Minibinder design against a MazG pyrophosphohydrolase domain

A single tryptophan stood out among the leucines, isoleucines and alanines of this largely helical site. The target was the NTP pyrophosphohydrolase MazG putative catalytic core domain-containing protein from Pseudomonadota, and the binder was a helical miniprotein of 89 residues. All structures and effects on binding described here came from computation, not experiment.

Target sequence: MQILKDLPPGTIWPHLLEAIEVNVLSDLRSYAQSKQNDVERGADTPDLAALLVDKYCEGLAVALRIAGIDSSVRQEGDRLCRVIDAKFDEHRQARWAARPCSLNY

Starting binder sequence: MRERRRREAKRKVDRVIEAYEEYGMSAGIAIELIAVIALQGGADEEELKEILRELLEVVKKQGNESDEEAFQNMKDEVLEDFRELRKLR

Backbone model:
């Protein structure tokens, strides 16, 4: 772990746990970005992407709880799901705005 | 007393491995959390090596060869860090 090289002497445990949370949050954010990219490519739906991010986050949160590590991973997962939902809503609204004004009956 | 702590740590490790299987977290994160649990439980390096062998079998069952290679590289780094942390205790 690269983070051990930067730790202050005599304060290992608090800094180790903090670094693990940074790694966990980084991993979660990368996963969420990957799912957003999948939606943009047409490979997944936004609802599926949000579900996958939520499930991935729950796994991280469970494991952190087992390890006794207090973290903001659940809060960040919820935020990322809201980001995905908002992005989907913007794309849907843009498609509606681009619709032809006349309908062919 | 120490035996009780070690048994508790092993139960926690088993639950993290189960979470890896159930939810699909990265193997690297699973290794880091397991090393923390093992260190908290007073495990030695040989005990951690055995636990990581168990996790590797689970990673293999998930079926990604590149994830297995990344696991092996991360394992060596984590064991080195664990060795240093034990010196500081």
């Amino acid at each position: 772990m690269q983070i051990l090289k930067d730790l202050p002497p005599g304060t290992i445990w608090p800094h180790l746990l903090e670094a693990i949370e940074v790694n966990v949050l980084s991993d979660l954010r990368s996963y969420a970005q990957s799912k957003q990219n999948d939606v943009e490519r047409g490979a997944d739906t936004p609802d599926l992407a949000a579900l996958l991010v939520d499930k991935y986050c729950e796994g991280l949160a469970v494991a952190l709880r087992i390890a006794g590590i207090d973290s903001s991973v659940r809060q960040e997962g919820d935020r990322l799901c809201r980001v995905i939902d908002a992005k989907f809503d913007e794309h849907r609204q843009a498609r509606w705005a681009a619709r032809p004004c006349s309908l062919n009956y | 007393m120490r035996e009780r702590r070690r048994r508790e740590a092993k139960r926690k490790v088993d639950r993290v491995i189960e979470a890896y299987e159930e939810y699909g977290m990265s193997a690297g994160i699973a290794i880091e959390l397991i090393a923390v649990i093992a260190l908290q439980g007073g495990a030695d390096e040989e005990e951690l090596k055995e636990i990581l062998r168990e996790l590797l079998e689970v990673v293999k069952k998930q079926g990604n060869e590149s994830d297995e290679e990344a696991f092996q590289n991360m394992k060596d780094e984590v064991l080195e860090d664990f060795r240093e942390l034990r010196k500081l205790r």

The starting binder, which served as the first working design, met the target through helix 1, helix 2 and the loop between them.

1. With R15->E in binder helix 1 and V78->I in helix 4, computed binding stayed about level. E15 lay against target I66 as the arginine had, suggesting that this contact used the side chain's carbon stem more than its charge. Neither residue at binder position 78 touched the target consistently, although binder V36 picked up target L16. Neither swap was kept.

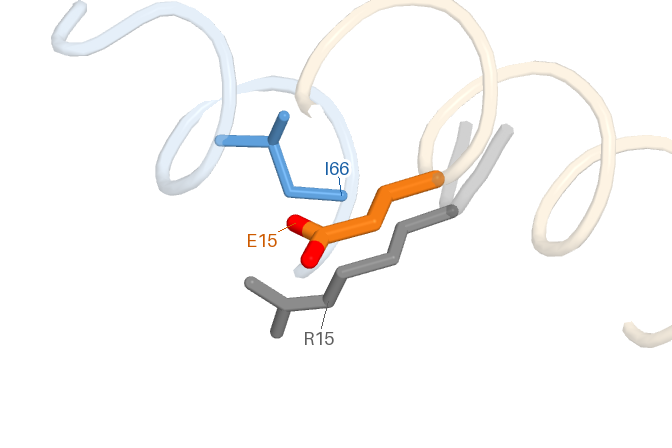
R15->E beside target I66, with the old side chain in gray, the new one in orange and target residues in blue. Only one of the repeated predictions is pictured each time, with dashes for its possible hydrogen bonds; the text goes by what most predictions agree on, which may be fewer bonds.

2. The swap M25->I, in the loop after binder helix 1, sent computed binding up sharply. Methionine had rested on target A63, whereas isoleucine settled against target Y56, G59 and L60. The pose shifted, bringing binder Y23 onto target V62 and binder L33 onto target L64. Glycine leaves a hollow on a helix surface, and a compact, branched hydrophobic side chain probably fitted the one at target G59 better than flexible methionine did. This became the working design.

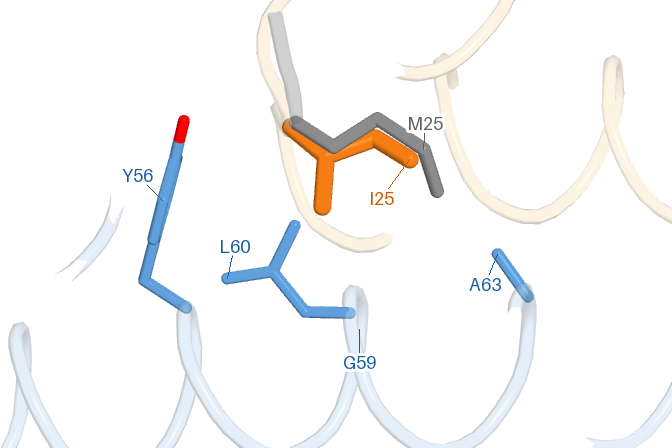
M25->I with target Y56, G59, L60 and A63.

3. Computed binding went down steeply when I25->G in the binder loop was paired with I37->Q in helix 2. Glycine only grazed target Y56, while Q37 still met target A67. Binder Y23 lost target K55, binder I29 lost target D27, and the backbone hydrogen bond from binder S26 to target Y56 disappeared. Emptying the hollow plausibly loosened the whole loop, though the polar glutamine may also have contributed. The working design stood.

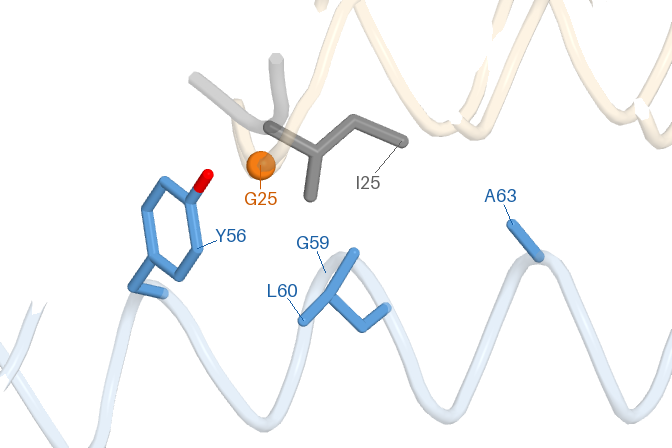
I25->G with target Y56, G59, L60 and A63.

4. E32->D, in binder helix 2, left computed binding essentially unchanged. Glutamate had packed against target N23 and hydrogen-bonded to it. The shorter aspartate touched target M1 instead, and binder D81 gained target L4. Either the hydrogen bond was worth little or the new contacts offset its loss. E32 stayed.

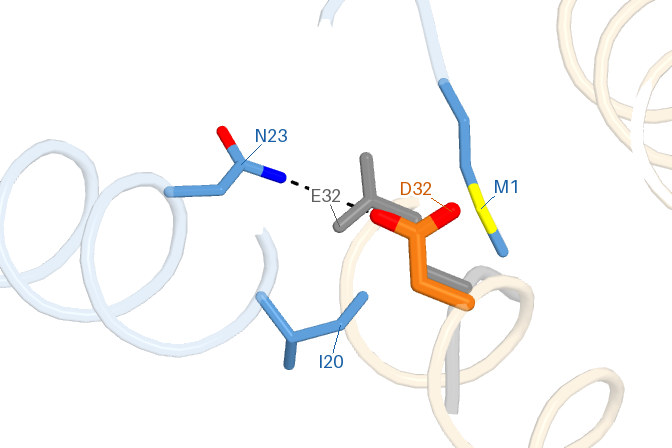
E32->D with target M1, I20 and N23.

5. Swapping Q40->M, further along binder helix 2, made no appreciable difference to computed binding. Glutamine had only brushed target A67, while methionine lay against target W13, and binder D81 again reached target L4. Methionine generally suits an aromatic ring, so the contacts left the flat result unexplained. The swap was set aside.

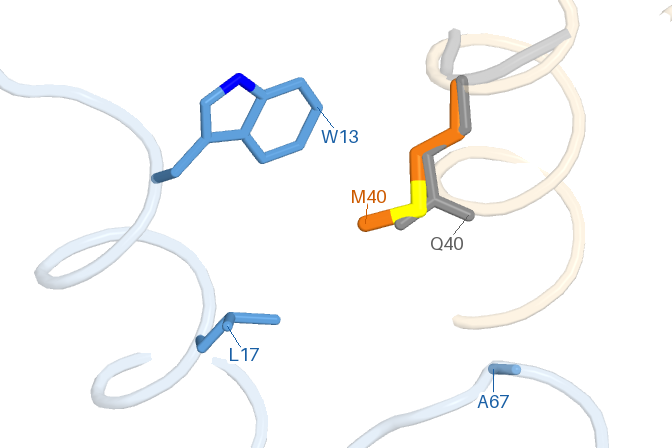
Q40->M with target W13, L17 and A67.

6. Two swaps in binder helix 2, E32->Y and L33->F, drove computed binding far down. Y32 kept the hydrogen bond to target N23 and added target L16 and I20, while F33 added target V24 to leucine's contacts with A63 and L64. Binder I29, however, came off target L60. The rings may have crowded the space between the helices despite touching more residues, and their effects could not be separated. Both were dropped.

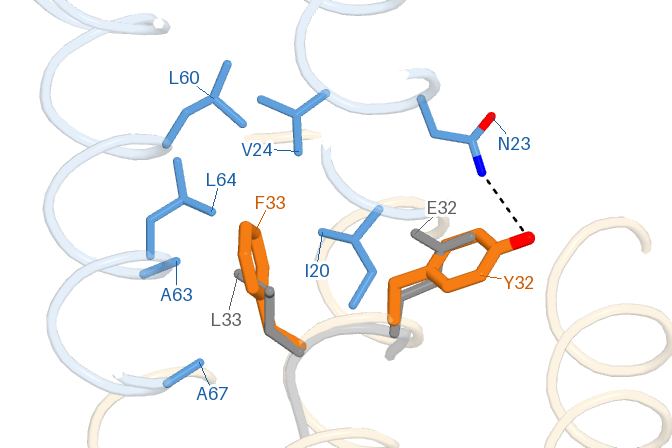
L33->F and E32->Y with target I20, N23, V24, L60, A63, L64 and A67.

7. After A19->E in binder helix 1, computed binding went down by a wide margin. Alanine had just skimmed target G59 and V62, whereas glutamate pressed on target V62 and A63. Binder Y23 lost target V62, and binder I25 lost target Y56. A larger, charged group against this nonpolar surface probably displaced its better-placed neighbors. Alanine was retained.

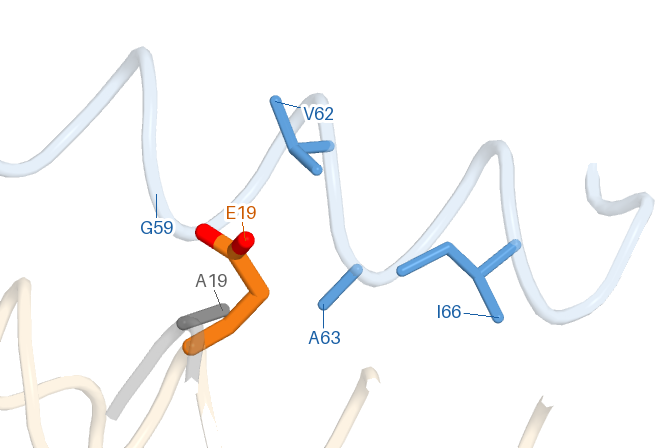
A19->E with target G59, V62, A63 and I66.

8. Computed binding held steady with V16->L in binder helix 1. Leucine kept valine's contact with target I66 and also reached target A63. The position apparently had room for one more carbon but gained nothing from it, and the working design kept valine.

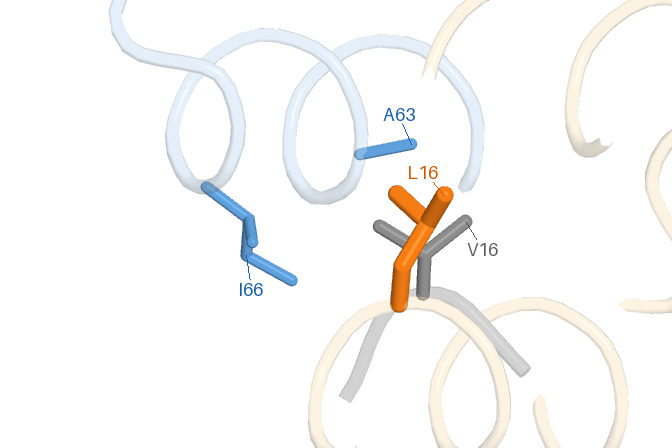
V16->L with target A63 and I66.

9. L88->F, near the end of binder helix 4, also left computed binding about where it was. Leucine had touched target M1 and L4, and phenylalanine moved over to target I12. This looked like an even trade between hydrophobic contacts, and it was not carried forward.

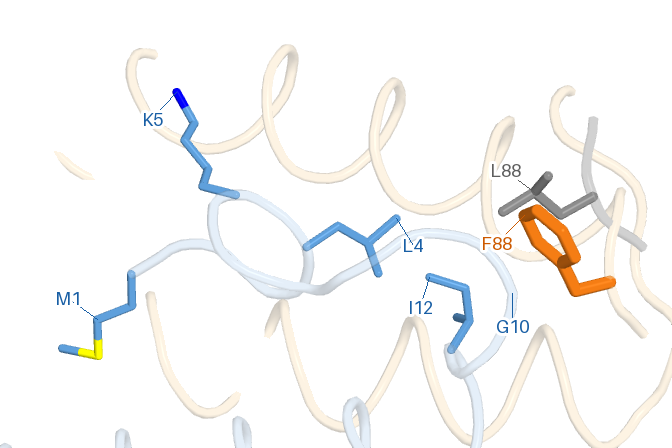
L88->F with target M1, L4, K5, G10 and I12.

10. Combining V16->W in binder helix 1 with L88->S in helix 4 took computed binding down heavily. The complex could not be modelled with confidence, so what became of V16's contact with target I66, or L88's with target M1 and L4, was uncertain. Tryptophan may have been too bulky where leucine had fitted, serine may have removed useful hydrophobic surface, or both. The pair was discarded.

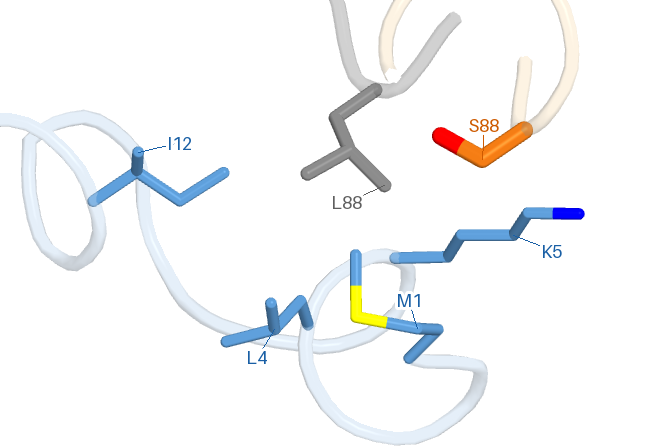
L88->S, laid onto the earlier design's pose, with target M1, L4, K5 and I12.

11. With E32->Q and A35->M, both in binder helix 2, computed binding went up. Glutamine kept the hydrogen bond to target N23, but packed against target M1 where glutamate had packed against N23. A35 had made no lasting contact, while M35 lightly touched target L16, and binder V36 gained target W13. A neutral amide and extra nonpolar surface may both have suited this mostly hydrophobic patch, but neither swap was tested alone. Both entered the working design.

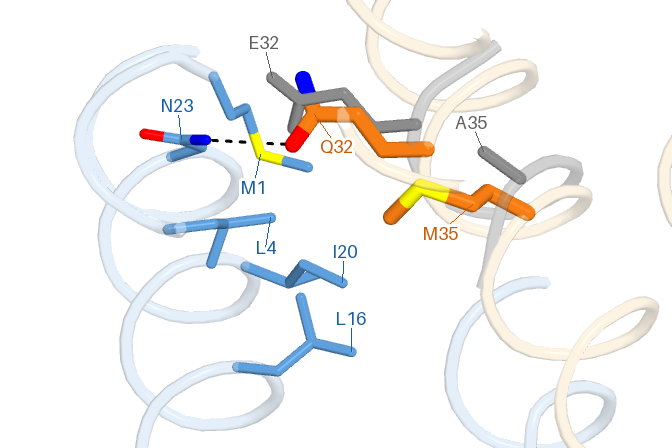
E32->Q and A35->M with target M1, L4, L16, I20 and N23.

12. Q40->R in binder helix 2 produced no real movement in computed binding. In the current working design, Q40 already lay on target W13 and hydrogen-bonded to the backbone of target A67. Arginine did both and added a bond to the backbone of target G68. Such exposed bonds compete with water, which may explain the lack of benefit. Glutamine remained.

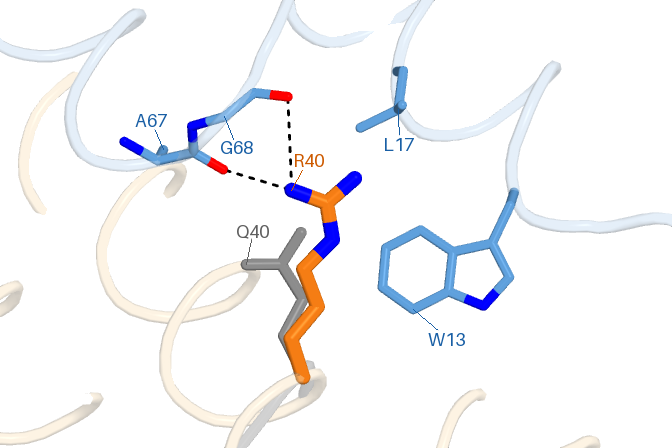
Q40->R with target W13, L17, A67 and G68.

13. The pairing of K12->Y in binder helix 1 and I25->Q in the loop pulled computed binding down sharply. Y12 met target I66 as lysine had, but Q25 left target Y56 and made only glancing contact with G59, L60 and A63. Binder L33 lost target L64, and binder Q40 lost its bond to the target A67 backbone. As in design 3, losing the isoleucine was the likelier cause, although a second swap was again present. Neither was adopted.

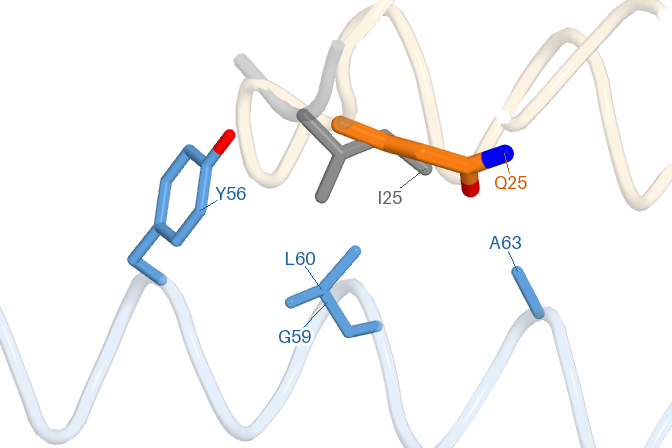
I25->Q with target Y56, G59, L60 and A63.

14. Computed binding was about the same after K12->E in binder helix 1 and L85->V in helix 4. E12 still touched target I66 despite the reversed charge. Valine kept target I12 but gave up leucine's contacts with target L4 and L16. Binder M35 settled onto L16, perhaps compensating, while binder V36 lost target I20. The working design was unchanged.

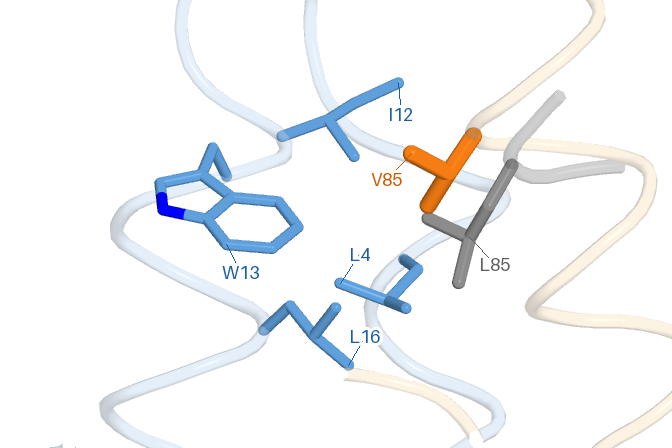
L85->V with target L4, I12, W13 and L16.

15. A19->H in binder helix 1 brought computed binding down. Where alanine had only skimmed target G59 and V62, histidine sat against V62, and binder Y23 lost both that residue and target E58. As with glutamate in design 7, a larger polar side chain here seemed to push the tyrosine out of place. A19 stayed.

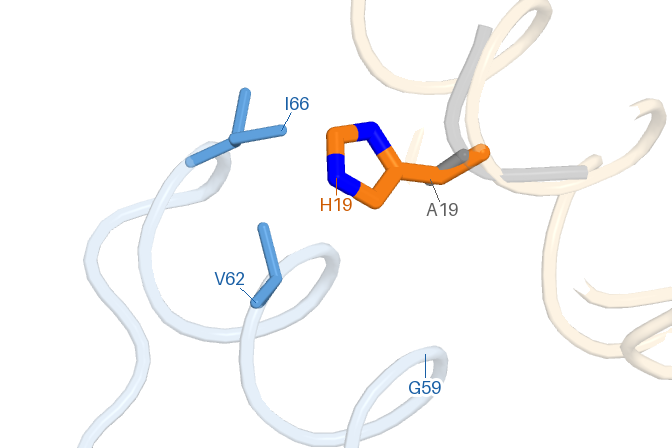
A19->H with target G59, V62 and I66.

16. Following D81->T in binder helix 4, computed binding was effectively flat. Threonine kept aspartate's contact with target M1 but not with target L4. Binder M35 gained target L16 as binder L85 lost it, and binder V36 lost target I20. The aspartate's charge appeared dispensable, but the swap offered no advantage and was left out.

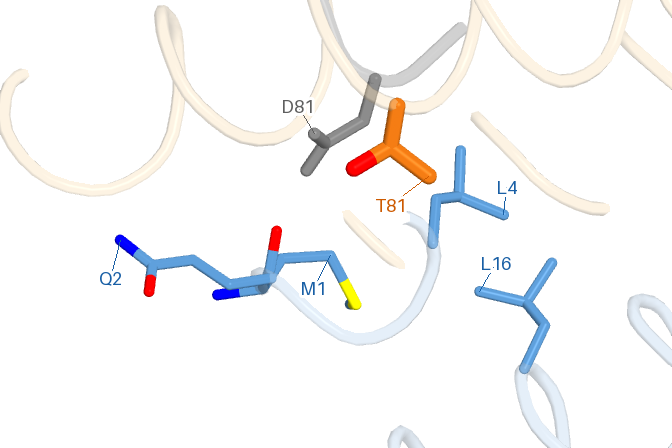
D81->T with target M1, Q2, L4 and L16.

The best overall was design 11, which carried M25->I, E32->Q and A35->M. Its computed binding was far above that of the starting binder, and its interface was predicted with confidence.

Final binder sequence: MRERRRREAKRKVDRVIEAYEEYGISAGIAIQLIMVIALQGGADEEELKEILRELLEVVKKQGNESDEEAFQNMKDEVLEDFRELRKLR

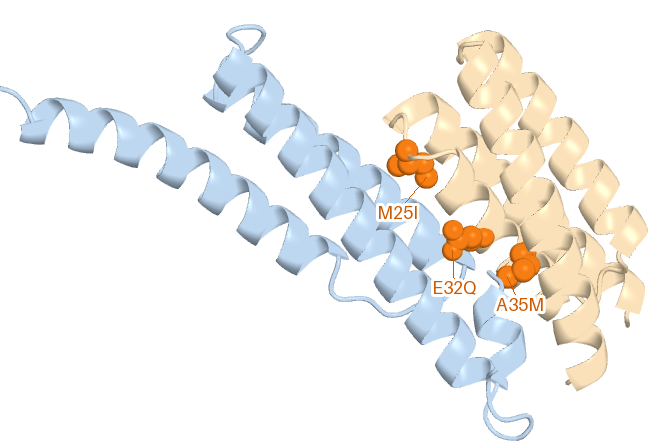
The whole final complex, with the target in pale blue, the binder in pale orange and side chains that differ from the start as orange spheres.

The predictions favored a closely fitted, mostly hydrophobic interface. The clearest preference was for a compact, branched side chain at binder position 25, covering target Y56, G59 and L60. Around it, binder Y23 lay along target K55, E58, G59 and V62, and the binder S26 backbone hydrogen-bonded to target Y56. Binder position 19 was best left small.

Along binder helix 2, aliphatic I29, L33, V36, I37 and L39 covered the surface from target V24 and A63 across to A67 and W13, with Q32 and M35 favored as a pair. Binder K12, R15 and V16 rested on target I66, and helix 4 covered target M1, L4, I12 and L16. The swaps that changed charge at binder positions 12, 15, 40 and 81 made little predicted difference.

The predictions argued against larger polar residues at binder position 19. They also disfavored designs with glycine or glutamine at 25, aromatics at both 32 and 33, or tryptophan at 16 together with serine at 88, though each of these involved two swaps. Extra contacts were a poor guide when they came at the expense of well-seated neighbors.